User: The target is the acyl-CoA thioester hydrolase YbgC from Planctomycetota, possibly just one domain of it.

Target sequence: MLRQHSIEIRVRYDECDPMGFVHHSRFLQYFEMGRTELLRASGGNYREMEEAGQLVVVVRVDCRYRRPACYDDLLRLETEITGVTAGKIMHQYHLYRDQELLVQADVTLAVIDREGQIQRVPEFLRTAFSADQSP

Starting minibinder, 66 residues: GDVLVTEFEGLVDPKTNKIVQVEAVYSEDPAYKDVVAVINGKKITKEEADALIDAMDEVVEEKYAR

This is the structural model for those sequences.
Amino acid sequence: MLRQHSIEIRVRYDECDPMGFVHHSRFLQYFEMGRTELLRASGGNYREMEEAGQLVVVVRVDCRYRRPACYDDLLRLETEITGVTAGKIMHQYHLYRDQELLVQADVTLAVIDREGQIQRVPEFLRTAFSADQSP
Amino acid sequence: GDVLVTEFEGLVDPKTNKIVQVEAVYSEDPAYKDVVAVINGKKITKEEADALIDAMDEVVEEKYAR
Repeated sequence: MLRQHSIEIRVRYDECDPMGFVHHSRFLQYFEMGRTELLRASGGNYREMEEAGQLVVVVRVDCRYRRPACYDDLLRLETEITGVTAGKIMHQYHLYRDQELLVQADVTLAVIDREGQIQRVPEFLRTAFSADQSP
Repeated sequence: GDVLVTEFEGLVDPKTNKIVQVEAVYSEDPAYKDVVAVINGKKITKEEADALIDAMDEVVEEKYAR
């Protein structure tokens, strides 16, 4: 299981306000793209987890907006798993334009069943990222 | 300058141990000062929301400890 993965995102016109700035809500969608590709690059995917009755939901987002992203920018999104506990998966995101950090975020996820009951984080994540090995 | 935003999107309901979707709280009403969510009609502060999140591990561990 990879700890970190990077993707590129080209900012589209419909992601921006009339001034050409990306709406704050769109960064949450970029973060989802990043964690999805991190899991895919590790040989897994969220669809298979969902078919097994393990649904991932967002619990908390802490987002620091430093600079706006603009229409037609080529962004680099770095996604890192920063911790895994019995009930939580934690990610950190860094969104760059070239070398300039635009947005930094910490996101906490939980795993639920189809009835909404909280579940233990899947073993492959827990065994790959013990709390003692977190940075 | 920098803008820091904290949002809660789902919290464990302690009565059911289910994750419930958090209702957005936007109000200038003083009754909602420091409120980040409403769960089952109860106003939840940021501190209470963080405590619910911290408790998730205990809930999960007890369930699987049998």

What site does this binder occupy?

Expert: The binder's first strand pairs with a target strand running through Val59 to Tyr65, where Arg60, Asp62 and Arg64 present charged side chains. Its third strand follows the target loop at Gly116 to Ile118, and its helix lies against target Thr85 to Lys88 and Ile118 to Arg120. All structures here are computed, and every binding outcome comes from a predicted interface score, not a measurement.

User: What does Leu4Arg do in the binder's first strand?

Expert: It ranks about the same, so the start remains the working design. Arginine rests against target Arg64 as leucine does, but brings like charges together, and binder Gly10 loses its backbone hydrogen bond to target Val58. Neither change carries an evident cost here.

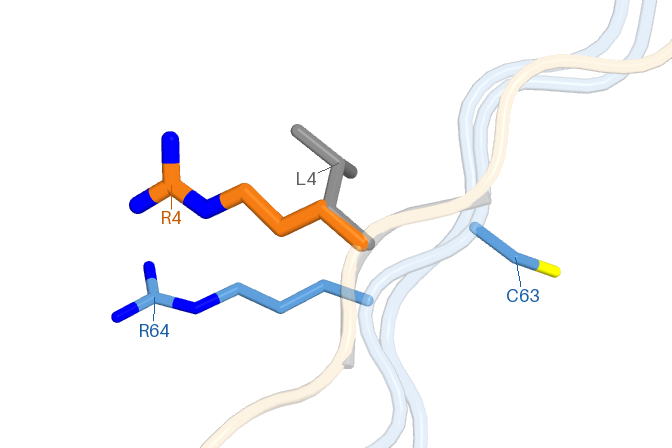
Leu4Arg beside target Cys63 and Arg64, with the old side chain gray, the new one orange and target residues blue. Dashes in these pictures mark polar contacts in a single prediction; the text goes by what most predictions agree on, which may be fewer bonds.

User: And Asn17Ala, in the third strand?

Expert: This variant is predicted to bind more tightly and becomes the working design. Both residues make a backbone hydrogen bond with target Ile118, which needs no side-chain amide. Nearby, binder Ile19 gains contact with target Ala110 and Ile118. The smaller alanine may help this strand settle against the target loop.

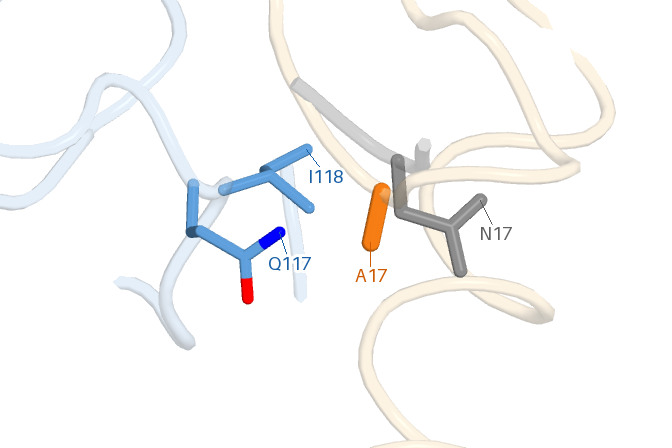
Asn17Ala with target Gln117 and Ile118.

User: How does Glu9Leu fare, in the loop after the first strand?

Expert: Its rank is essentially unchanged, and Glu9 stays. Leucine keeps the contact with target Val58 and the backbone bond to target Val59. Binder Ile19 now reaches that same Val59, while binder Gly10 loses its bond to target Val58 and binder Ile53 leaves target Arg60. These shifts may offset each other.

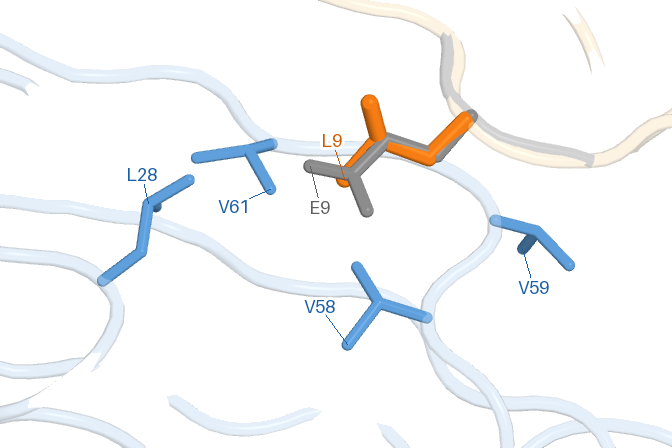
Glu9Leu among target Leu28, Val58, Val59 and Val61.

User: What about Tyr32Phe, in another binder loop?

Expert: It ranks better and joins Asn17Ala in the working design. Tyrosine has no consistent contact with the target, whereas phenylalanine sits against target His24. Removing the hydroxyl may let the ring approach without stripping water from a polar group.

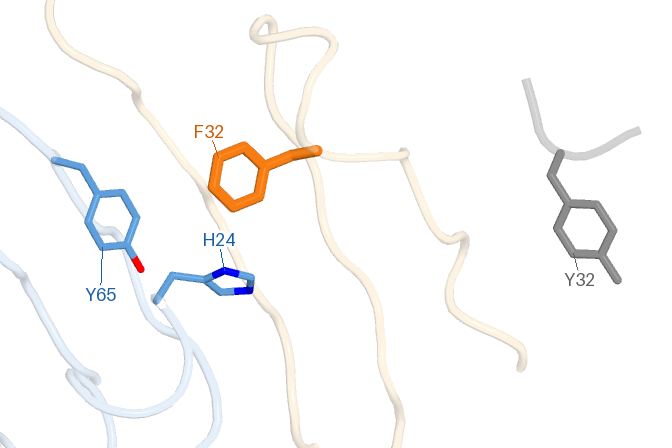
Tyr32Phe near target His24 and Tyr65, with the old binder laid onto the new pose.

User: What does Leu4Arg do on this new background?

Expert: Here it is predicted to bind more weakly, so Leu4 stays. Arginine again puts its positive charge beside target Arg64. Binder Thr6 gains packing against target Asp62, but Phe32 parts from target His24. Repulsion may contribute, though the earlier neutral result suggests that the cost depends on the rest of the binder.

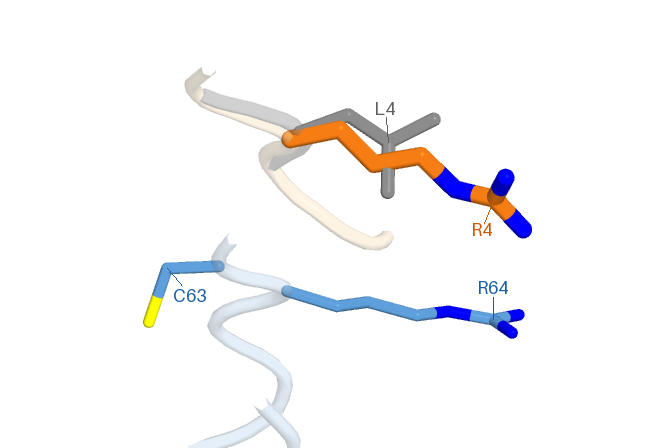
Leu4Arg with target Cys63 and Arg64.

User: And Val3Ile, next door?

Expert: It is inferior by the score and is dropped. Isoleucine preserves both the backbone bond and the side-chain contact with target Tyr65, so its extra carbon finds no new partner. Binder Phe32 loses target His24, perhaps through a small shift in how the binder sits.

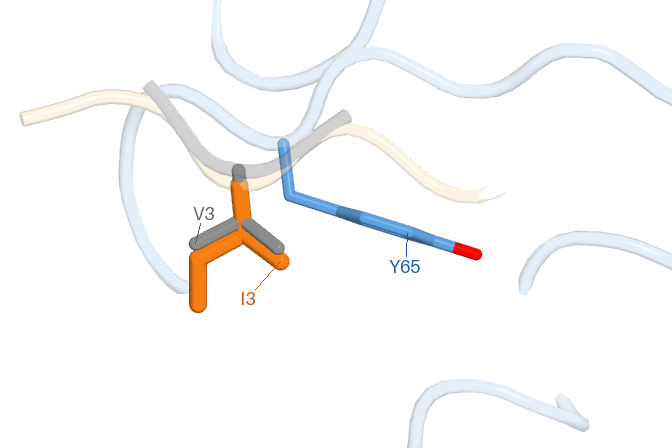
Val3Ile beside target Tyr65.

User: Moving to the helix, what comes of Ile53Val?

Expert: It ranks about level with the working design, which keeps Ile53. Valine still meets target Val59, Arg60 and Lys88, with its backbone hydrogen-bonded to that lysine. Elsewhere, binder Val12 replaces Ile19 against target Ile118, Ile19 meets target Gly116, and Phe32 reaches target Tyr65. The position seems to tolerate a slightly smaller branched side chain.

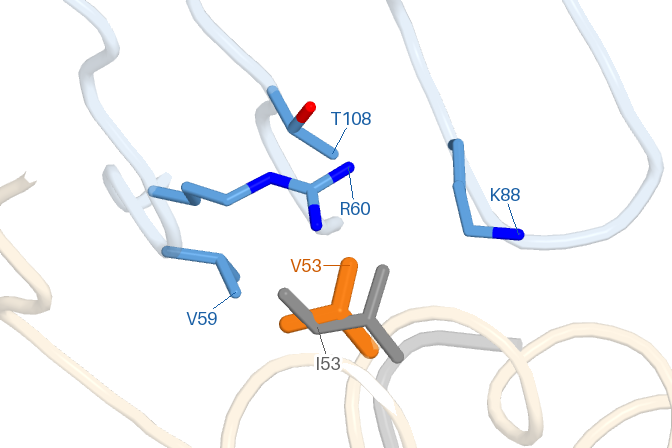
Ile53Val with target Val59, Arg60, Lys88 and Thr108.

User: How does Glu9Leu do with Phe32 present?

Expert: It now ranks worse and is left out. Leucine again keeps the contacts with target Val58 and Val59, but binder Thr6 comes off target Arg60 and Phe32 comes off target His24. The cost appears to arise away from the edited residue.

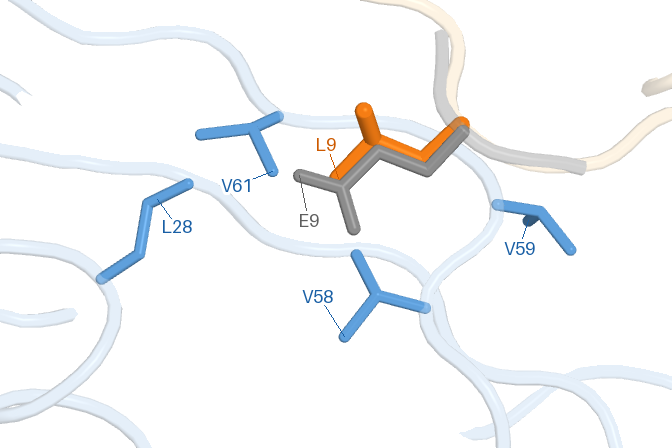
Glu9Leu near target Leu28, Val58, Val59 and Val61.

User: What about Gly10Ser, in the second strand?

Expert: It is predicted to bind worse, so glycine remains. Glycine only grazes target Val58 and Val59, while serine forms a backbone hydrogen bond with Val58. However, binder Phe32 loses target His24, and Val12 takes over from binder Ile19 at target Ile118. The added bond apparently does not pay for the rearrangement.

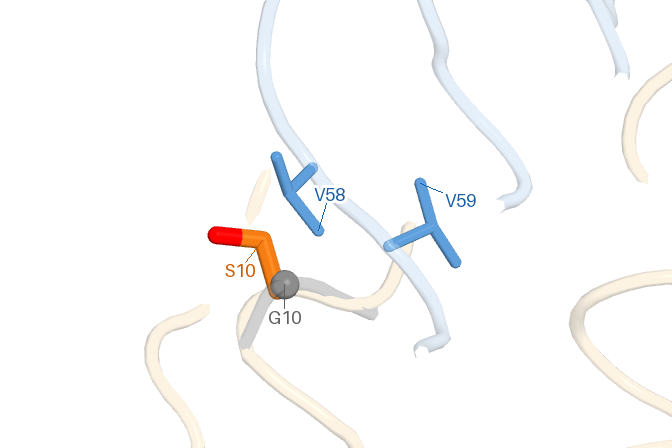
Gly10Ser beside target Val58 and Val59.

User: And Thr6Met, in the first strand?

Expert: This variant is predicted to bind far more weakly and is discarded. Both side chains lie against target Arg60, but methionine lacks the hydroxyl with which threonine hydrogen-bonds to target Asp62. That lost bond is the likeliest cause, since the accompanying shifts of binder Val12 and Ile19 also appear in the neutral Ile53Val variant.

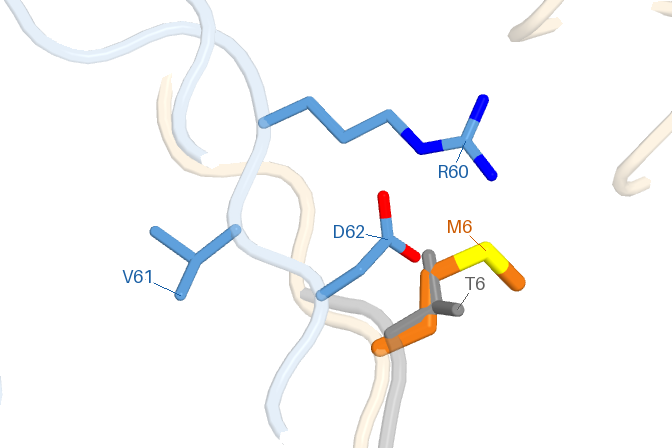
Thr6Met with target Arg60, Val61 and Asp62.

User: What happens with Asp57Ser, in the helix?

Expert: It ranks far worse, and Asp57 is retained. Serine keeps the hydrogen bonds to target Thr85 and the Gly87 backbone, but gives up the Ala86 contact and the salt bridge to Lys88. Binder Ile53 also leaves that lysine, while Val3 and Phe32 lose their packing against target Tyr65 and His24. Hydrogen bonding alone seems a poor substitute for the negative charge.

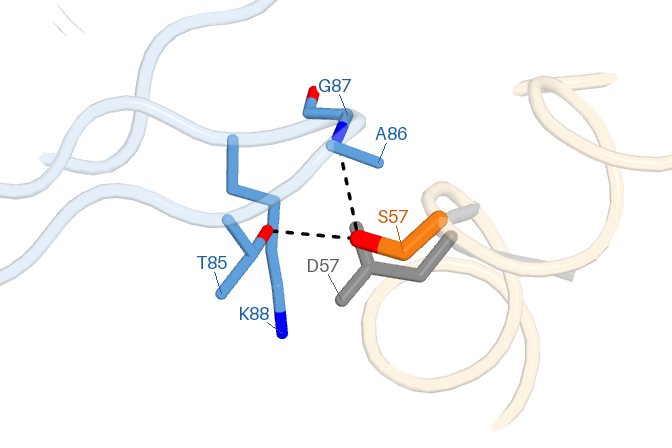
Asp57Ser against target Thr85, Ala86, Gly87 and Lys88.

User: How about Phe8Lys, in the first strand?

Expert: It is far inferior by the score, so Phe8 stays. The ring lies against target Arg60, a good partner for an aromatic face, whereas lysine hardly reaches Arg60 or the neighboring Val59 and may be repelled by the arginine. Binder Thr6 also loses Arg60, and Phe32 loses target His24.

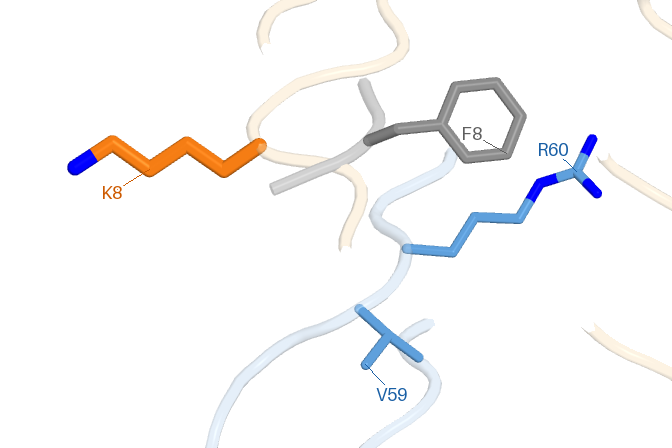
Phe8Lys near target Val59 and Arg60.

User: What does Glu9Val give?

Expert: It is predicted to bind worse and is not kept. Valine reproduces glutamate's contact with target Val58 and backbone bond to target Val59, so the local contacts do not explain the result. The visible loss is again between binder Phe32 and target His24.

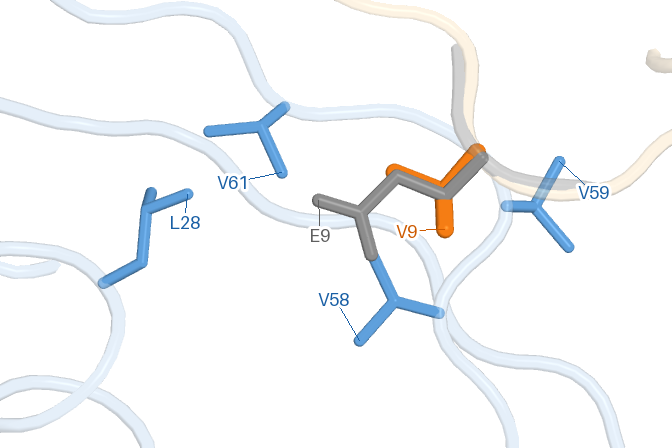
Glu9Val among target Leu28, Val58, Val59 and Val61.

User: And Lys18Tyr, in the third strand?

Expert: It ranks worse, leaving Lys18 in place. Tyrosine covers target Gly116 and Gln117 as lysine does, and extends to Glu115. No lost contact accounts for the drop, although a positive side chain may be better suited to the vicinity of that glutamate.

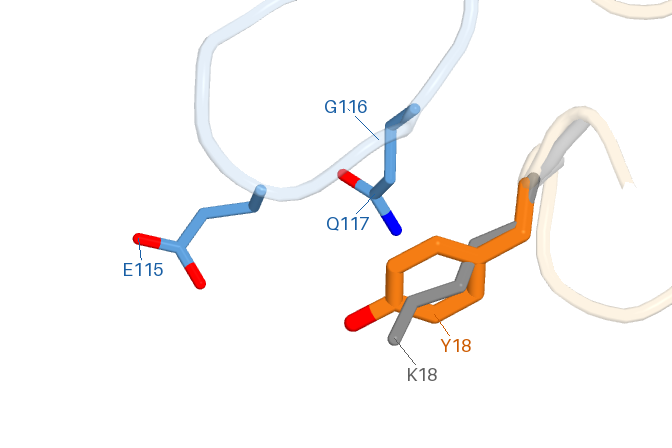
Lys18Tyr with target Glu115, Gly116 and Gln117.

User: What is the effect of Met56Phe, in the helix?

Expert: The variant is predicted to bind much more weakly, so methionine stays. Both residues contact target Val59, Lys88, Ala110 and Ile118. With the ring present, though, binder Ile19 loses target Ile118 and binder Ile53 loses target Lys88. Flexible methionine probably fits a space where rigid phenylalanine displaces its neighbors.

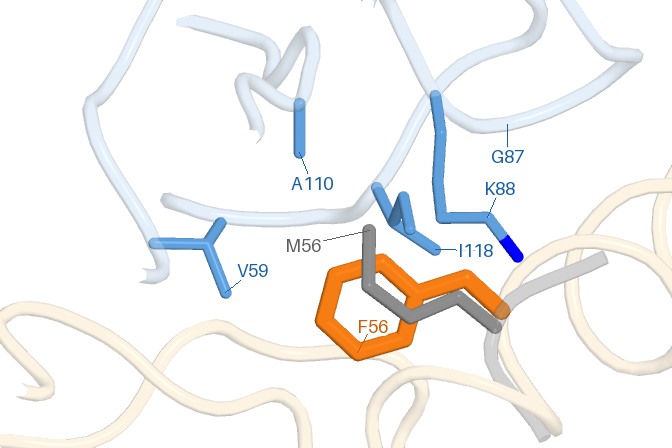
Met56Phe among target Val59, Gly87, Lys88, Ala110 and Ile118.

User: And Val59Ile, at the binder's own position 59 in the helix?

Expert: It is inferior by the score and is set aside. Either side chain only brushes target Ile118. Binder Phe32 loses target His24, but nothing at the edited position shows why.

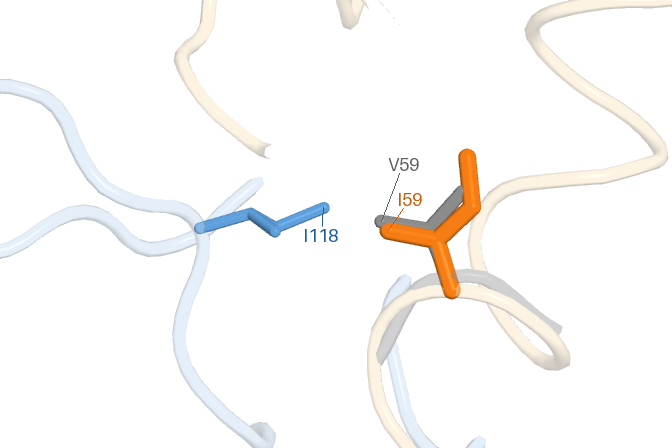
Binder Val59Ile beside target Ile118.

User: What about Ala17Asn, restoring the starting residue?

Expert: It ranks far worse, so Ala17 stays. The backbone bond to target Ile118 persists and binder Thr6 gains packing against target Asp62, but Val3 and Phe32 no longer rest against target Tyr65 and His24. Both directions of this swap favor alanine, perhaps through its effect on how the whole binder sits.

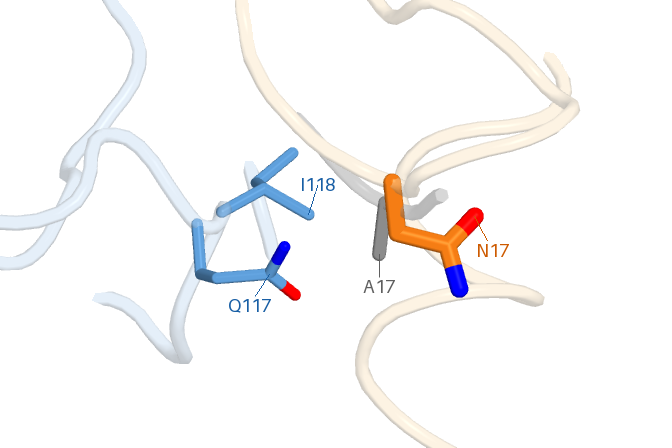
Ala17Asn with target Gln117 and Ile118.

User: How does Glu9Trp fare?

Expert: It is predicted to bind more weakly and is not adopted. Tryptophan keeps glutamate's contacts and adds packing against target Leu28 and Val59, and binder Ile19 also reaches that valine. Meanwhile, binder Ile53 loses target Arg60 and Phe32 loses target His24. As with leucine and valine, more hydrophobic surface here brings no predicted gain.

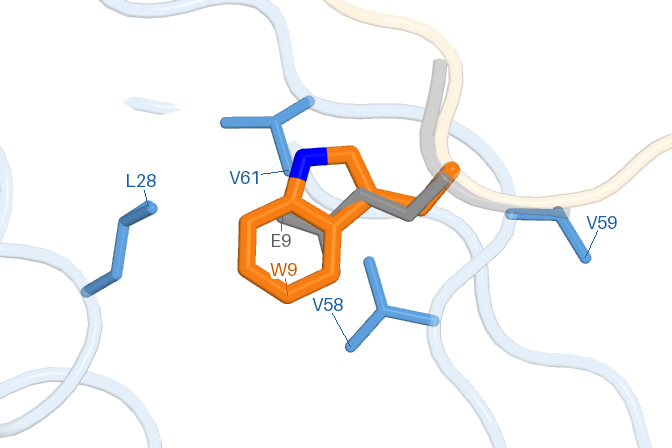
Glu9Trp among target Leu28, Val58, Val59 and Val61.

User: Which design is best overall?

Expert: The one carrying Asn17Ala + Tyr32Phe, which ranks far better than the start and has a confidently predicted interface.

Its sequence: GDVLVTEFEGLVDPKTAKIVQVEAVYSEDPAFKDVVAVINGKKITKEEADALIDAMDEVVEEKYAR

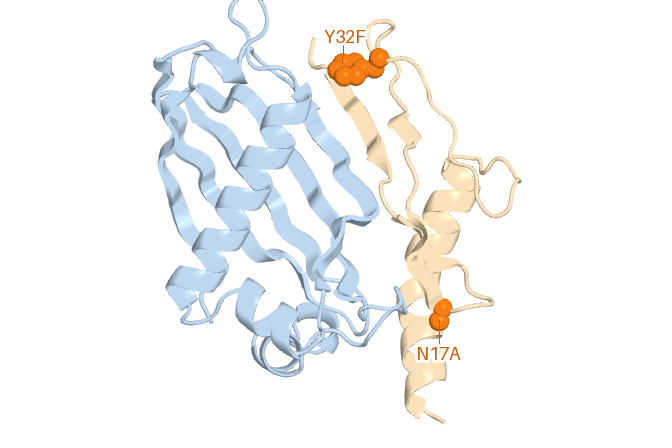
The final complex, with the target pale blue, the binder pale orange and the Asn17Ala + Tyr32Phe side chains as orange spheres.

User: So what does this target want from a binder?

Expert: The predictions favor backbone pairing along the target's Val59 to Tyr65 strand and its Gly116 to Ile118 loop, supported by well-matched side chains. On the binder's first strand, that means a hydrogen-bond donor at Thr6 for target Asp62 and an aromatic ring at Phe8 for target Arg60. In the helix, it means flexible, hydrophobic Met56 against target Ala110 and Ile118, and acidic Asp57 for target Lys88, while position 53 accepts isoleucine or valine. They also favor a small alanine at binder position 17 and phenylalanine at 32, whose contact with target His24 disappears in many of the lower-ranked variants.

They disfavor positive charge facing target Arg60 and, depending on background, Arg64. They also disfavor larger side chains at binder positions 3, 10, 18, 56 and 59, and hydrophobic replacements for Glu9 are neutral at best. Judge an edit across the whole interface, because a new local contact can come with losses elsewhere.